# An antibody Fv against a DUF433 domain-containing protein

The starting design was an antibody Fv that sat mainly against loops of its target, a DUF433 domain-containing protein.

Target: MKLPEAPELVREIVGEHPYDYYPLGQFVVIAPGVCGGRPTFKYTRLEVSAVLSLLSEGRSIDEVAAAYAMSNLRQEAIREALRLADEALTHPRLND

Starting design: VH: EVQLQQSGPELVKPGASVKISCKASGYPFTNQPVNWVKQSHGKNLEWIGLINPANDVKRYNQKFKGKATLTVDKSSRTAYMELLSLTSEDSAVYYCARPFPDKPFLEVWGAGTTVTVSS VL: DIQMTQTTSSLSASLGDRVTISCRASQDIDDDLHWYQQKPDGTVNLLIFYADELDSGVPSRFSGSGSGTDYSLTISNLEQEDIATYFCQQFYLGVLTFGGGTKLEIK

The predicted pose of the binder on its target:
């Protein structure tokens, strides 16, 4: 996945703790030290790949959001993940 | 230390309302939902619902829609539950609880708030 | 909603015994099954999550098993401090439900 303009590390203080991340969008981030640096939803340890896998198995966006209500997963975050996956597939960064 | 401190016991009359509180400390309050659970005399636990403090998104057990109202105050790190139109069936111990981050199980529980509805 | 059934509401056993508490779901919940201990003073603690994983600090005499619709909590070498009520819980479809609880007493 190609990051736009080499995004800078963002640091927020959440509660009493720093939360560092590289934004891939409004909801999807890469947070160092979280899930091996794989894309997650902001403020969570929920990997984007887990959500996309459920969708590929035929669950609706509504059903996936409900299943992850404890992570405050919103439909618009799921749609962003889909758009990012689409960009990755249709704009390959380098054919290897 | 992660803690959920609940308000003290309430003795209320039928038909009234009551608002109980759950103050969070020791974790990023806005990142985790606060869940509410009712325990009635039969020791039965019933999930009332959850509220996510980040965006005020709520989910209710259908049974408690119209009975319970969940709110949060982010500045004081406090979740509230208001119970409306009280009857003797609402006499119970009410717990707030927070999940393990991003998991479907409740890791930290408050001590409970006893609500007694009596004429 | 998915119903969780604990058919045994009360169980008596002796210190040192091995006891098993059962929980049945009304449909397959794919190991989204968690166990809680409620002490007599009302304190609730998570014991086991995802059917068989012990929460941090939980004694190894507690174990969980099961899959699909049928799940069990086992306490080996029963101790006095294990006097409590035990609840199972699921959240598989986004609605959280508990079993009715099993009260454990020491003879």
């Amino acid at each position: 996945m190609k990051l736009p303009e080499a995004p800078e590390l963002v640091r927020e203080i959440v509660g009493e703790h720093p939360y560092d991340y590289y934004p891939l969008g409004q909801f999807v981030v890469i947070a160092p030290g979280v899930c091996g640096g794989r894309p997650t939803f902001k403020y969570t340890r929920l990997e984007v790949s887990a959500v996309l896998s459920l969708l590929s198995e035929g669950r609706s966006i509504d059903e996936v959001a409900a299943a992850y209500a404890m992570s405050n997963l919103r439909q618009e975050a799921i749609r962003e993940a889909l758009r990012l996956a689409d960009e990755a597939l249709t704009h390959p960064r380098l054919n290897d | 230390e992660v803690q959920l401190q609940q308000s003290g016991p309430e003795l209320v009359k039928p038909g009234a309302s009551v608002k109980i509180s759950c103050k969070a400390s020791g974790y990023p309050f806005t990142n985790q939902p606060v869940n509410w659970v009712k325990q009635s005399h039969g020791k039965n636990l019933e999930w009332i619902g959850l509220i996510n403090p980040a965006n005020d998104v709520k989910r209710y057990n259908q049974k408690f829609k119209g009975k319970a109202t969940l709110t949060v105050d982010k500045s004081s790190r406090t979740a509230y539950m208001e119970l409306l139109s009280l009857t003797s069936e609402d006499s119970a111990v009410y717990y707030c609880a927070r999940p393990f981050p991003d998991k479907p199980f409740l890791e930290v529980w408050g001590a409970g708030t006893t609500v007694t509805v009596s004429s | 909603d998915i119903q969780m059934t604990q058919t045994t509401s009360s169980l008596s056993a002796s210190l040192g015994d091995r006891v098993t508490i059962s929980c049945r779901a009304s449909q397959d919940i794919d190991d989204d099954l968690h166990w809680y201990q409620q002490k007599p003073d009302g304190t609730v603690n998570l014991l086991i999550f995802y059917a068989d994983e012990l929460d941090s600090g939980v004694p190894s005499r507690f174990s969980g098993s099961g899959s699909g619709t049928d799940y069990s909590l086992t306490i080996s070498n029963l101790e006095q401090e294990d006097i409590a009520t035990y609840f199972c819980q699921q959240f598989y479809l986004g609605v959280l439900t508990f079993g009715g609880g099993t009260k454990l007493e020491i003879k």

All structures and binding outcomes here were computed, and none was checked by experiment. Binder residues carry VH or VL and are numbered sequentially along each chain; residues without a prefix are the target's.

VH Pro33, VH Asn35, VH Leu50, VH Pro99 and VL Phe91 surrounded Met70. VH Asn52 and VH Asn55 hydrogen-bonded to Asn72, while CDR-H3 lay against Thr44 and Ser71. Each design was built on the best so far, called the baseline, and compared with it.

## CDR-H2 and CDR-H3

The first design combined VH A54D and VH D102G. The alanine had grazed Asn72, while the aspartate had rested on Thr44 and hydrogen-bonded to Ser71 and the Arg45 backbone. The pair greatly strengthened the predicted interaction and became the baseline. The pose shifted, VH Asp54 formed a salt bridge with Arg74, and CDR-H3 gained packing on Gly15 and Tyr43. The charge pair, the room left by glycine, or both may have helped.

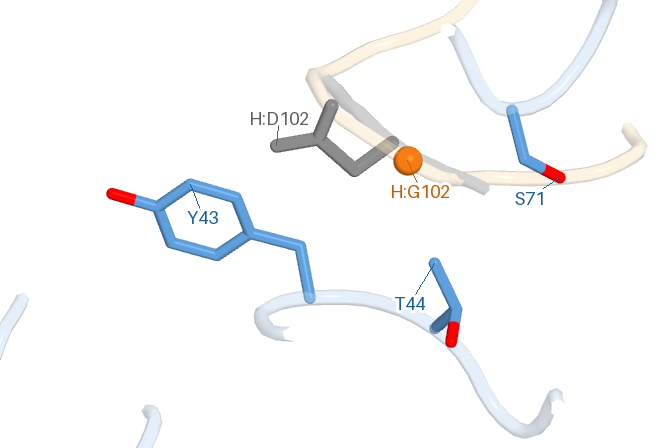
VH D102G, with the old binder overlaid on the new pose: old side chain gray, new residue orange, and target Tyr43, Thr44 and Ser71 blue. Each close-up shows one of several predicted models, with close polar atoms joined by dashes; a bond that most other predictions lack is treated as absent in the text.

VH N55Q and VH P104T replaced residues that had only brushed Arg74 and Met70, respectively. With both applied, predicted binding was enhanced, and they were carried forward. The threonine made little contact, but the glutamine packed against Arg74, perhaps through its longer reach.

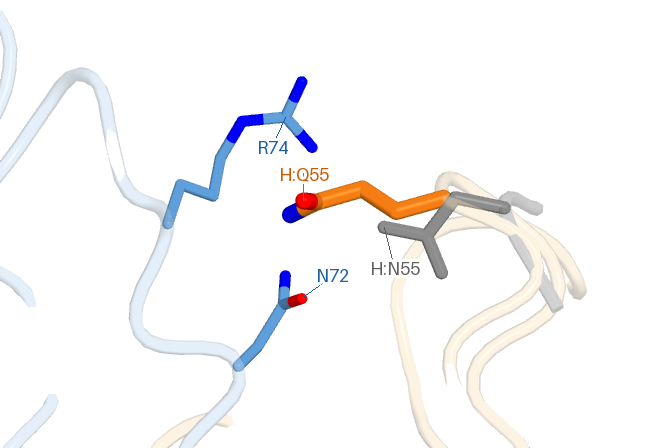
VH N55Q beside target Asn72 and Arg74.

## CDR-H3 and the surrounding loops

VH G102S came with VL Y50F. The glycine's backbone had hydrogen-bonded to Ser71, and the tyrosine had lain against Arg45. Following these replacements, the modelled complex showed severely impaired binding. The serine met Tyr43 without the Ser71 bond, while the phenylalanine still contacted Arg45. Losing that bond or the tyrosine hydroxyl could have been responsible.

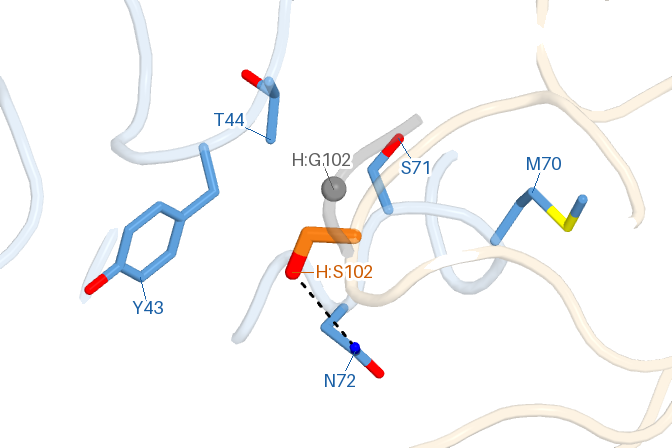
VH G102S among target Tyr43, Thr44, Met70, Ser71 and Asn72.

VL Y50V and VL F91Y changed the tyrosine on Arg45 and a phenylalanine on Tyr68 and Met70. They sharply weakened the computed interaction. VL Tyr91 bonded to the Ala67 backbone but left Tyr68, and the valine had no stable contact. A short side chain probably could not replace a ring lying against arginine.

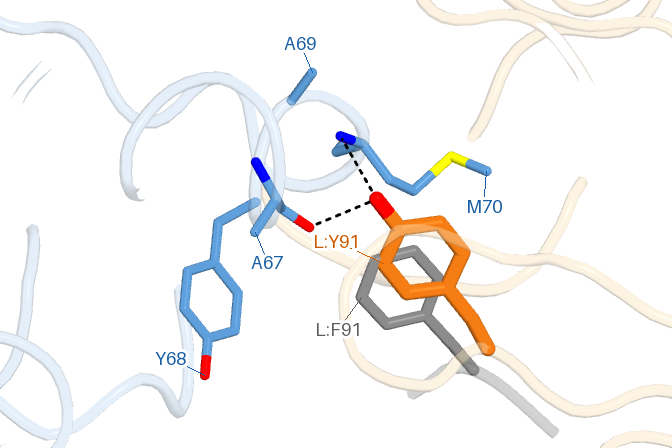
VL F91Y with target Ala67, Tyr68, Ala69 and Met70.

VH G102F and VH T104L replaced the glycine bonded to Ser71 and a threonine skimming Met70 and Ser71. With these applied, expected binding was greatly reduced. The phenylalanine contacted Tyr43, Ser71 and Asn72, and the leucine reached Met70, but this packing apparently did not offset the lost backbone bond.

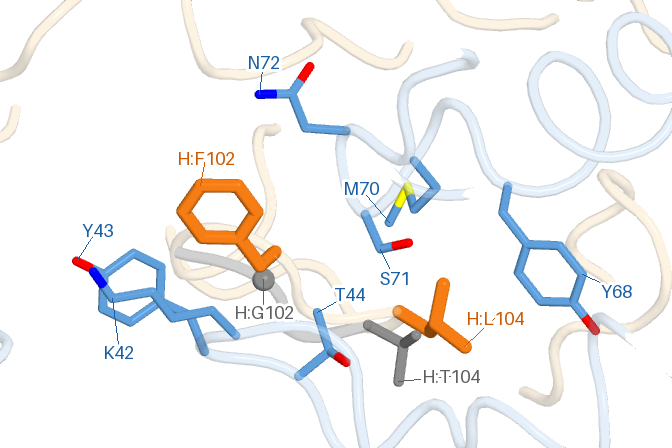
VH G102F and VH T104L near target Tyr43, Met70, Ser71 and Asn72.

VH K103R and VL G94S altered residues bonded to the backbones of Tyr43 and Ala67, respectively. Afterwards, the complex showed impaired binding in the prediction. Both bonds survived, with added packing on Thr44, Arg45 and Ala67, so the contacts did not explain the decline.

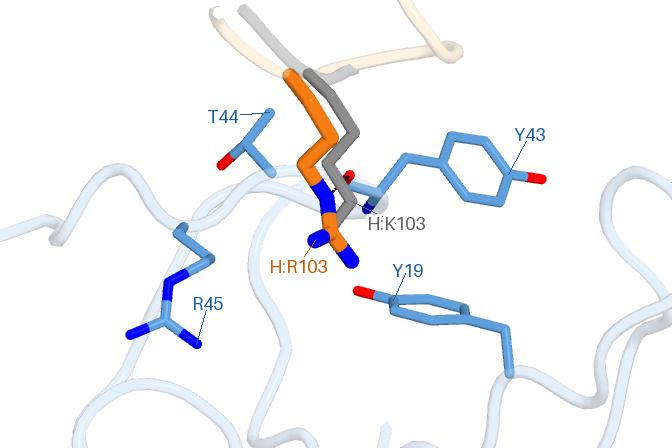
VH K103R with target Tyr19, Tyr43, Thr44 and Arg45.

VH P33V and VH K103L replaced the proline on Met70 and the lysine bonded to Tyr43. They strengthened the predicted interaction, making a new baseline. The valine kept Met70 and the leucine settled on Thr44. CDR-H2 gained packing on Ala67, Ala69 and Asn72, though it lost the Arg74 salt bridge. A better nonpolar fit may have outweighed the lost polar contacts, but neither replacement was tested alone.

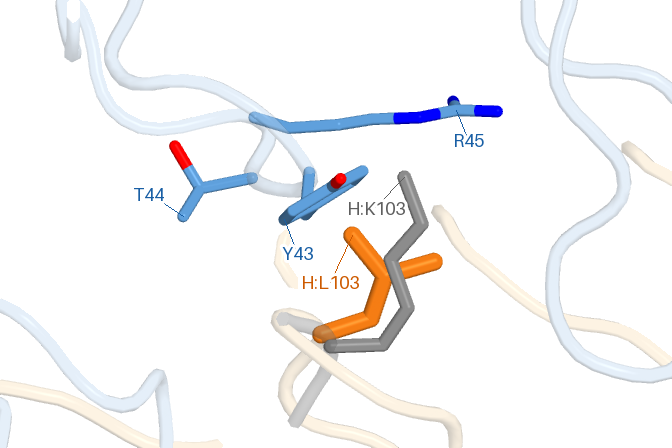
VH K103L beside target Tyr43, Thr44 and Arg45.

VH G102I, at the glycine bonded to Ser71, was paired with VL S56G, at a serine with no lasting contact. With the pair applied, modelled binding fell steeply. VL Gly56 stayed clear of the target, while the isoleucine met Tyr19 and Tyr43 and lost the Ser71 bond. Its branched side chain may have displaced the loop.

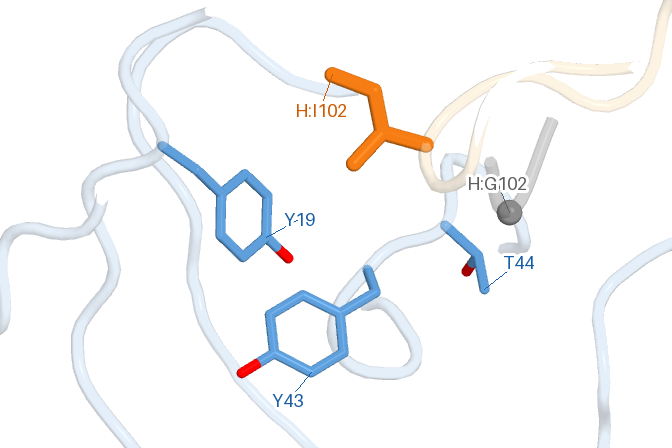
VH G102I near target Tyr19, Tyr43 and Thr44, with the old binder overlaid on the new pose.

## Around Arg45 and Ala67

VL D31G and VL E53D changed an aspartate with no regular target partner and a glutamate salt-bridged to Arg45. Following them, predicted binding was essentially unchanged, and the baseline stayed. Neither new residue held a contact, suggesting that the bridge was dispensable.

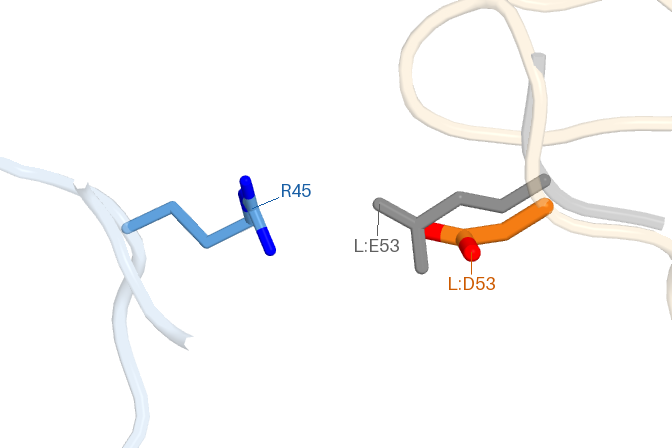
VL E53D and target Arg45.

The next design again shortened that bridging glutamate with VL E53D, adding VL D55E at a previously unengaged position. This left the computed interaction much as it was. Here VL Asp53 kept the bridge and VL Glu55 merely grazed His17, as might be expected of replacements that preserve charge.

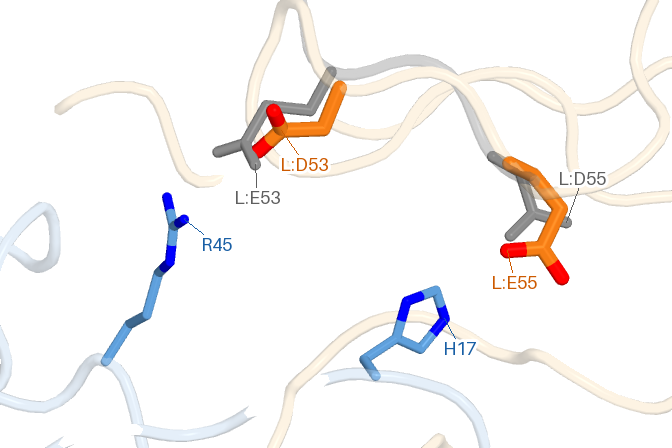
VL E53D and VL D55E with target His17 and Arg45.

VH L103Y and VL G94V replaced the leucine on Thr44 and the glycine bonded backbone to backbone with Ala67. With both applied, predicted binding was greatly reduced. The tyrosine spread across Tyr43, Thr44 and Arg45, and the valine touched Ala67 without bonding to it. VH Gly102 also lost its Ser71 bond, so added bulk plausibly disturbed both backbone contacts.

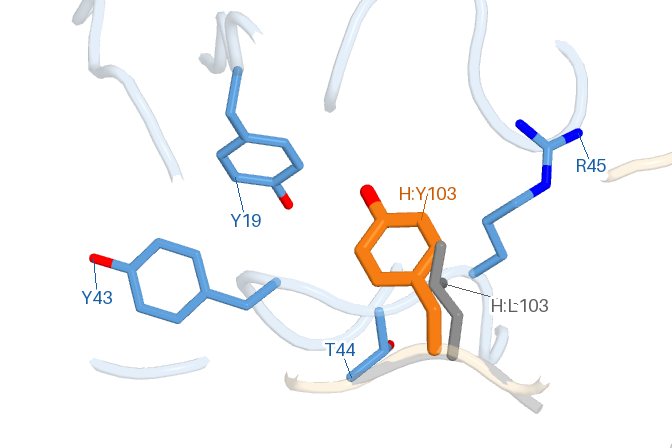
VH L103Y with target Tyr19, Tyr43, Thr44 and Arg45.

VL E53D and VL F91Y revisited the glutamate paired with Arg45 and the ring on Tyr68 and Met70. The resulting complex showed about the same modelled binding. Those contacts persisted, and the tyrosine bonded to the Ala67 backbone. This tolerance pointed to VL Y50V as the likelier cause of the earlier drop, although the baseline had since changed.

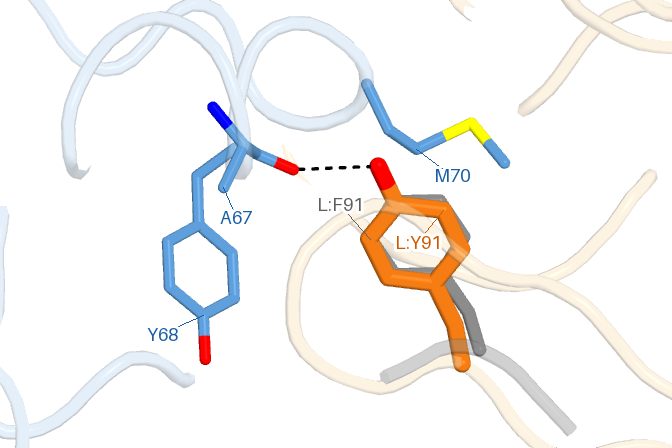
VL F91Y beside target Ala67, Tyr68 and Met70.

## Around Met70 and Asn72

VH N31D and VH V33A changed an asparagine bonded to Asn72 and the valine on Met70. They left the predicted interaction roughly unaltered. The aspartate bonded to Asn72 through its own backbone, and the alanine only skimmed Ala69 and Met70. The other residues around the methionine may have sufficed.

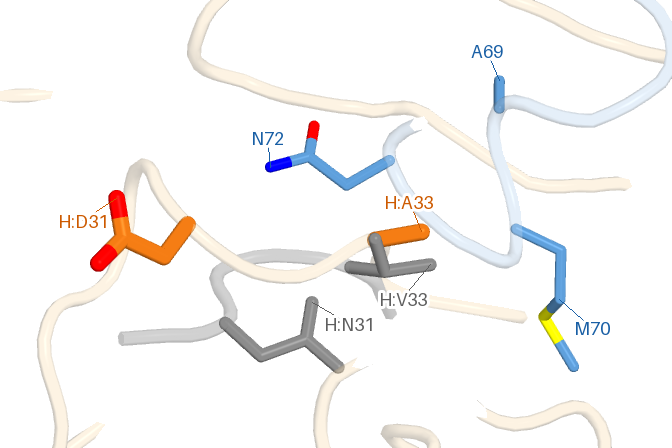
VH V33A and VH N31D with target Ala69, Met70 and Asn72.

VH N35R and VL Y50F replaced the asparagine against Met70 and the tyrosine against Arg45. With these applied, expected binding dropped sharply. The binder could not be placed reliably, so no contacts could be read. A long, charged arginine may have crowded Met70, though the phenylalanine could also have contributed.

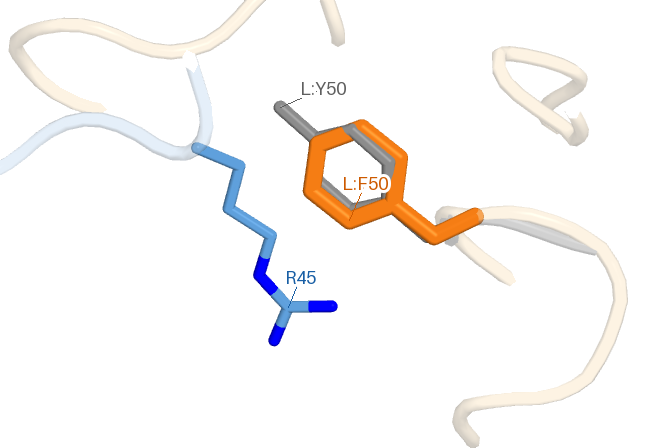
VL Y50F near target Arg45, with the variant overlaid on the baseline pose.

VH Q55W and VH G102L altered a glutamine contacting Asn72 and the Leu73 backbone, and the glycine bonded to Ser71. Following them, the computed complex showed much poorer binding. The tryptophan engaged Asn72 and Arg74, and the leucine added packing while keeping the Ser71 bond. However, VH Asn35 lost Met70, VH Val57 lost Ala66 and VH Phe100 lost Val14, suggesting that bulk could spoil the wider fit even with that bond intact.

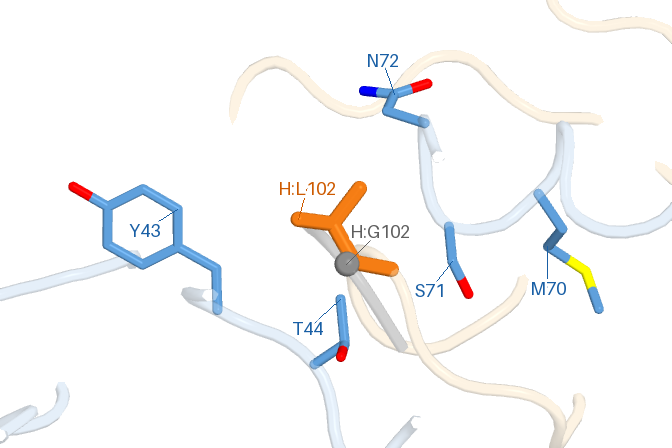
VH G102L among target Tyr43, Thr44, Met70, Ser71 and Asn72.

## The target's helices and the Tyr43 loop

VH V57K and VL F91Y replaced a valine on Ala66 and Ala69 and the ring on Tyr68 and Met70. They made little difference to the predicted interaction. The lysine formed a salt bridge with Asp62 and the tyrosine bonded to the Ala67 backbone, perhaps balancing their lost packing on Ala66 and Tyr68.

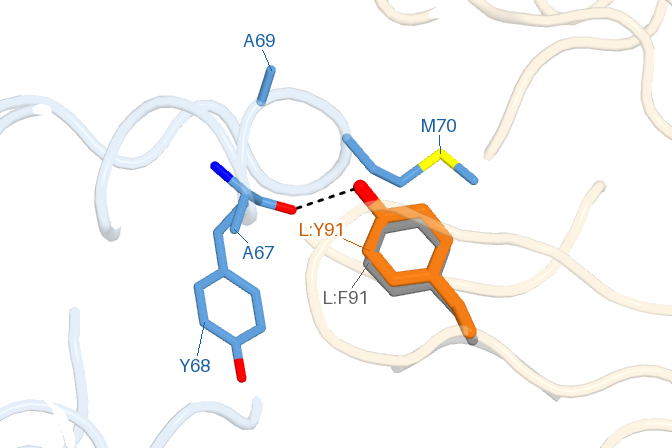
VL F91Y near target Ala67, Tyr68, Ala69 and Met70.

VH P101G and VL E53S removed a proline grazing Tyr43 and the glutamate paired with Arg45. With both applied, modelled binding was reduced. The glycine still grazed Tyr43, and the salt bridge disappeared. Because losing that bridge had been tolerated before, a more flexible CDR-H3 seemed the likelier cause.

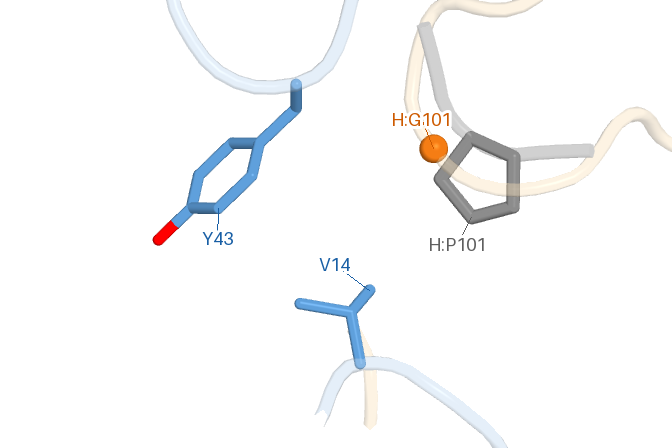
VH P101G with target Val14 and Tyr43.

VH N35D and VL L93D replaced the asparagine on Met70 and a leucine on Leu54 and Tyr68. Following these, the complex was predicted to show impaired binding. The aspartates barely reached Met70 and Tyr68, respectively, probably because charged groups suit such nonpolar surfaces poorly.

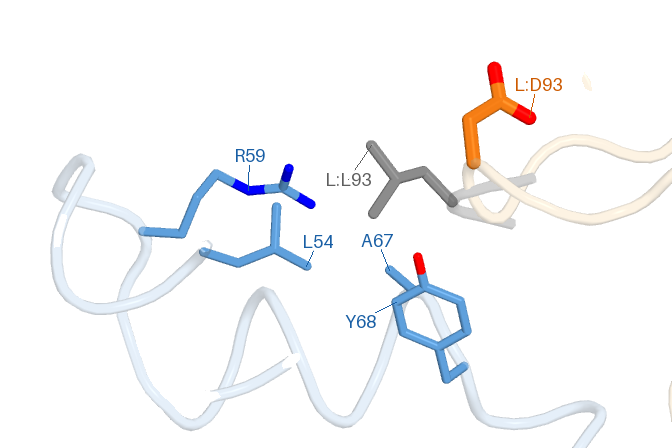
VL L93D with target Leu54, Arg59, Ala67 and Tyr68.

## The whole interface

The best design carried A54D, D102G, N55Q, P104T, P33V and K103L, all in VH. It had a confidently modelled interface and was predicted to bind far better than the start.

Final design: VH: EVQLQQSGPELVKPGASVKISCKASGYPFTNQVVNWVKQSHGKNLEWIGLINPDQDVKRYNQKFKGKATLTVDKSSRTAYMELLSLTSEDSAVYYCARPFPGLTFLEVWGAGTTVTVSS VL: DIQMTQTTSSLSASLGDRVTISCRASQDIDDDLHWYQQKPDGTVNLLIFYADELDSGVPSRFSGSGSGTDYSLTISNLEQEDIATYFCQQFYLGVLTFGGGTKLEIK

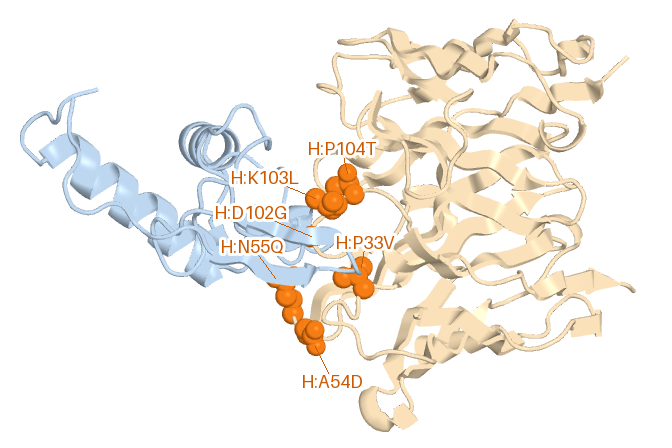
The final complex, with the target pale blue, the binder pale orange and side chains that differ from the start as orange spheres.

The predictions favored an uncharged pocket for Met70, built from VH Val33, VH Asn35, VH Leu50, VH Pro99 and an aromatic ring at VL 91. Beside it, the amides of VH Asn31, VH Asn52 and VH Gln55 engaged Asn72 and the nearby backbone. Nonpolar or aromatic side chains suited the flanks: VH Phe100 on Val14, Gly15 and His17, VH Leu103 on Thr44, VL Tyr50 on Arg45, and VL Leu93 on Leu54 and Tyr68.

They also favored glycine at VH 102 and VL 94, where the binder's backbone met the target, and proline at VH 101. Designs with larger residues at those glycines, charge at VH 35 or VL 93, or a replacement for VL Tyr50 all fared worse, although each carried a second change. Peripheral salt bridges appeared optional, and a close fit seemed to matter more than extra contacts from bulky side chains.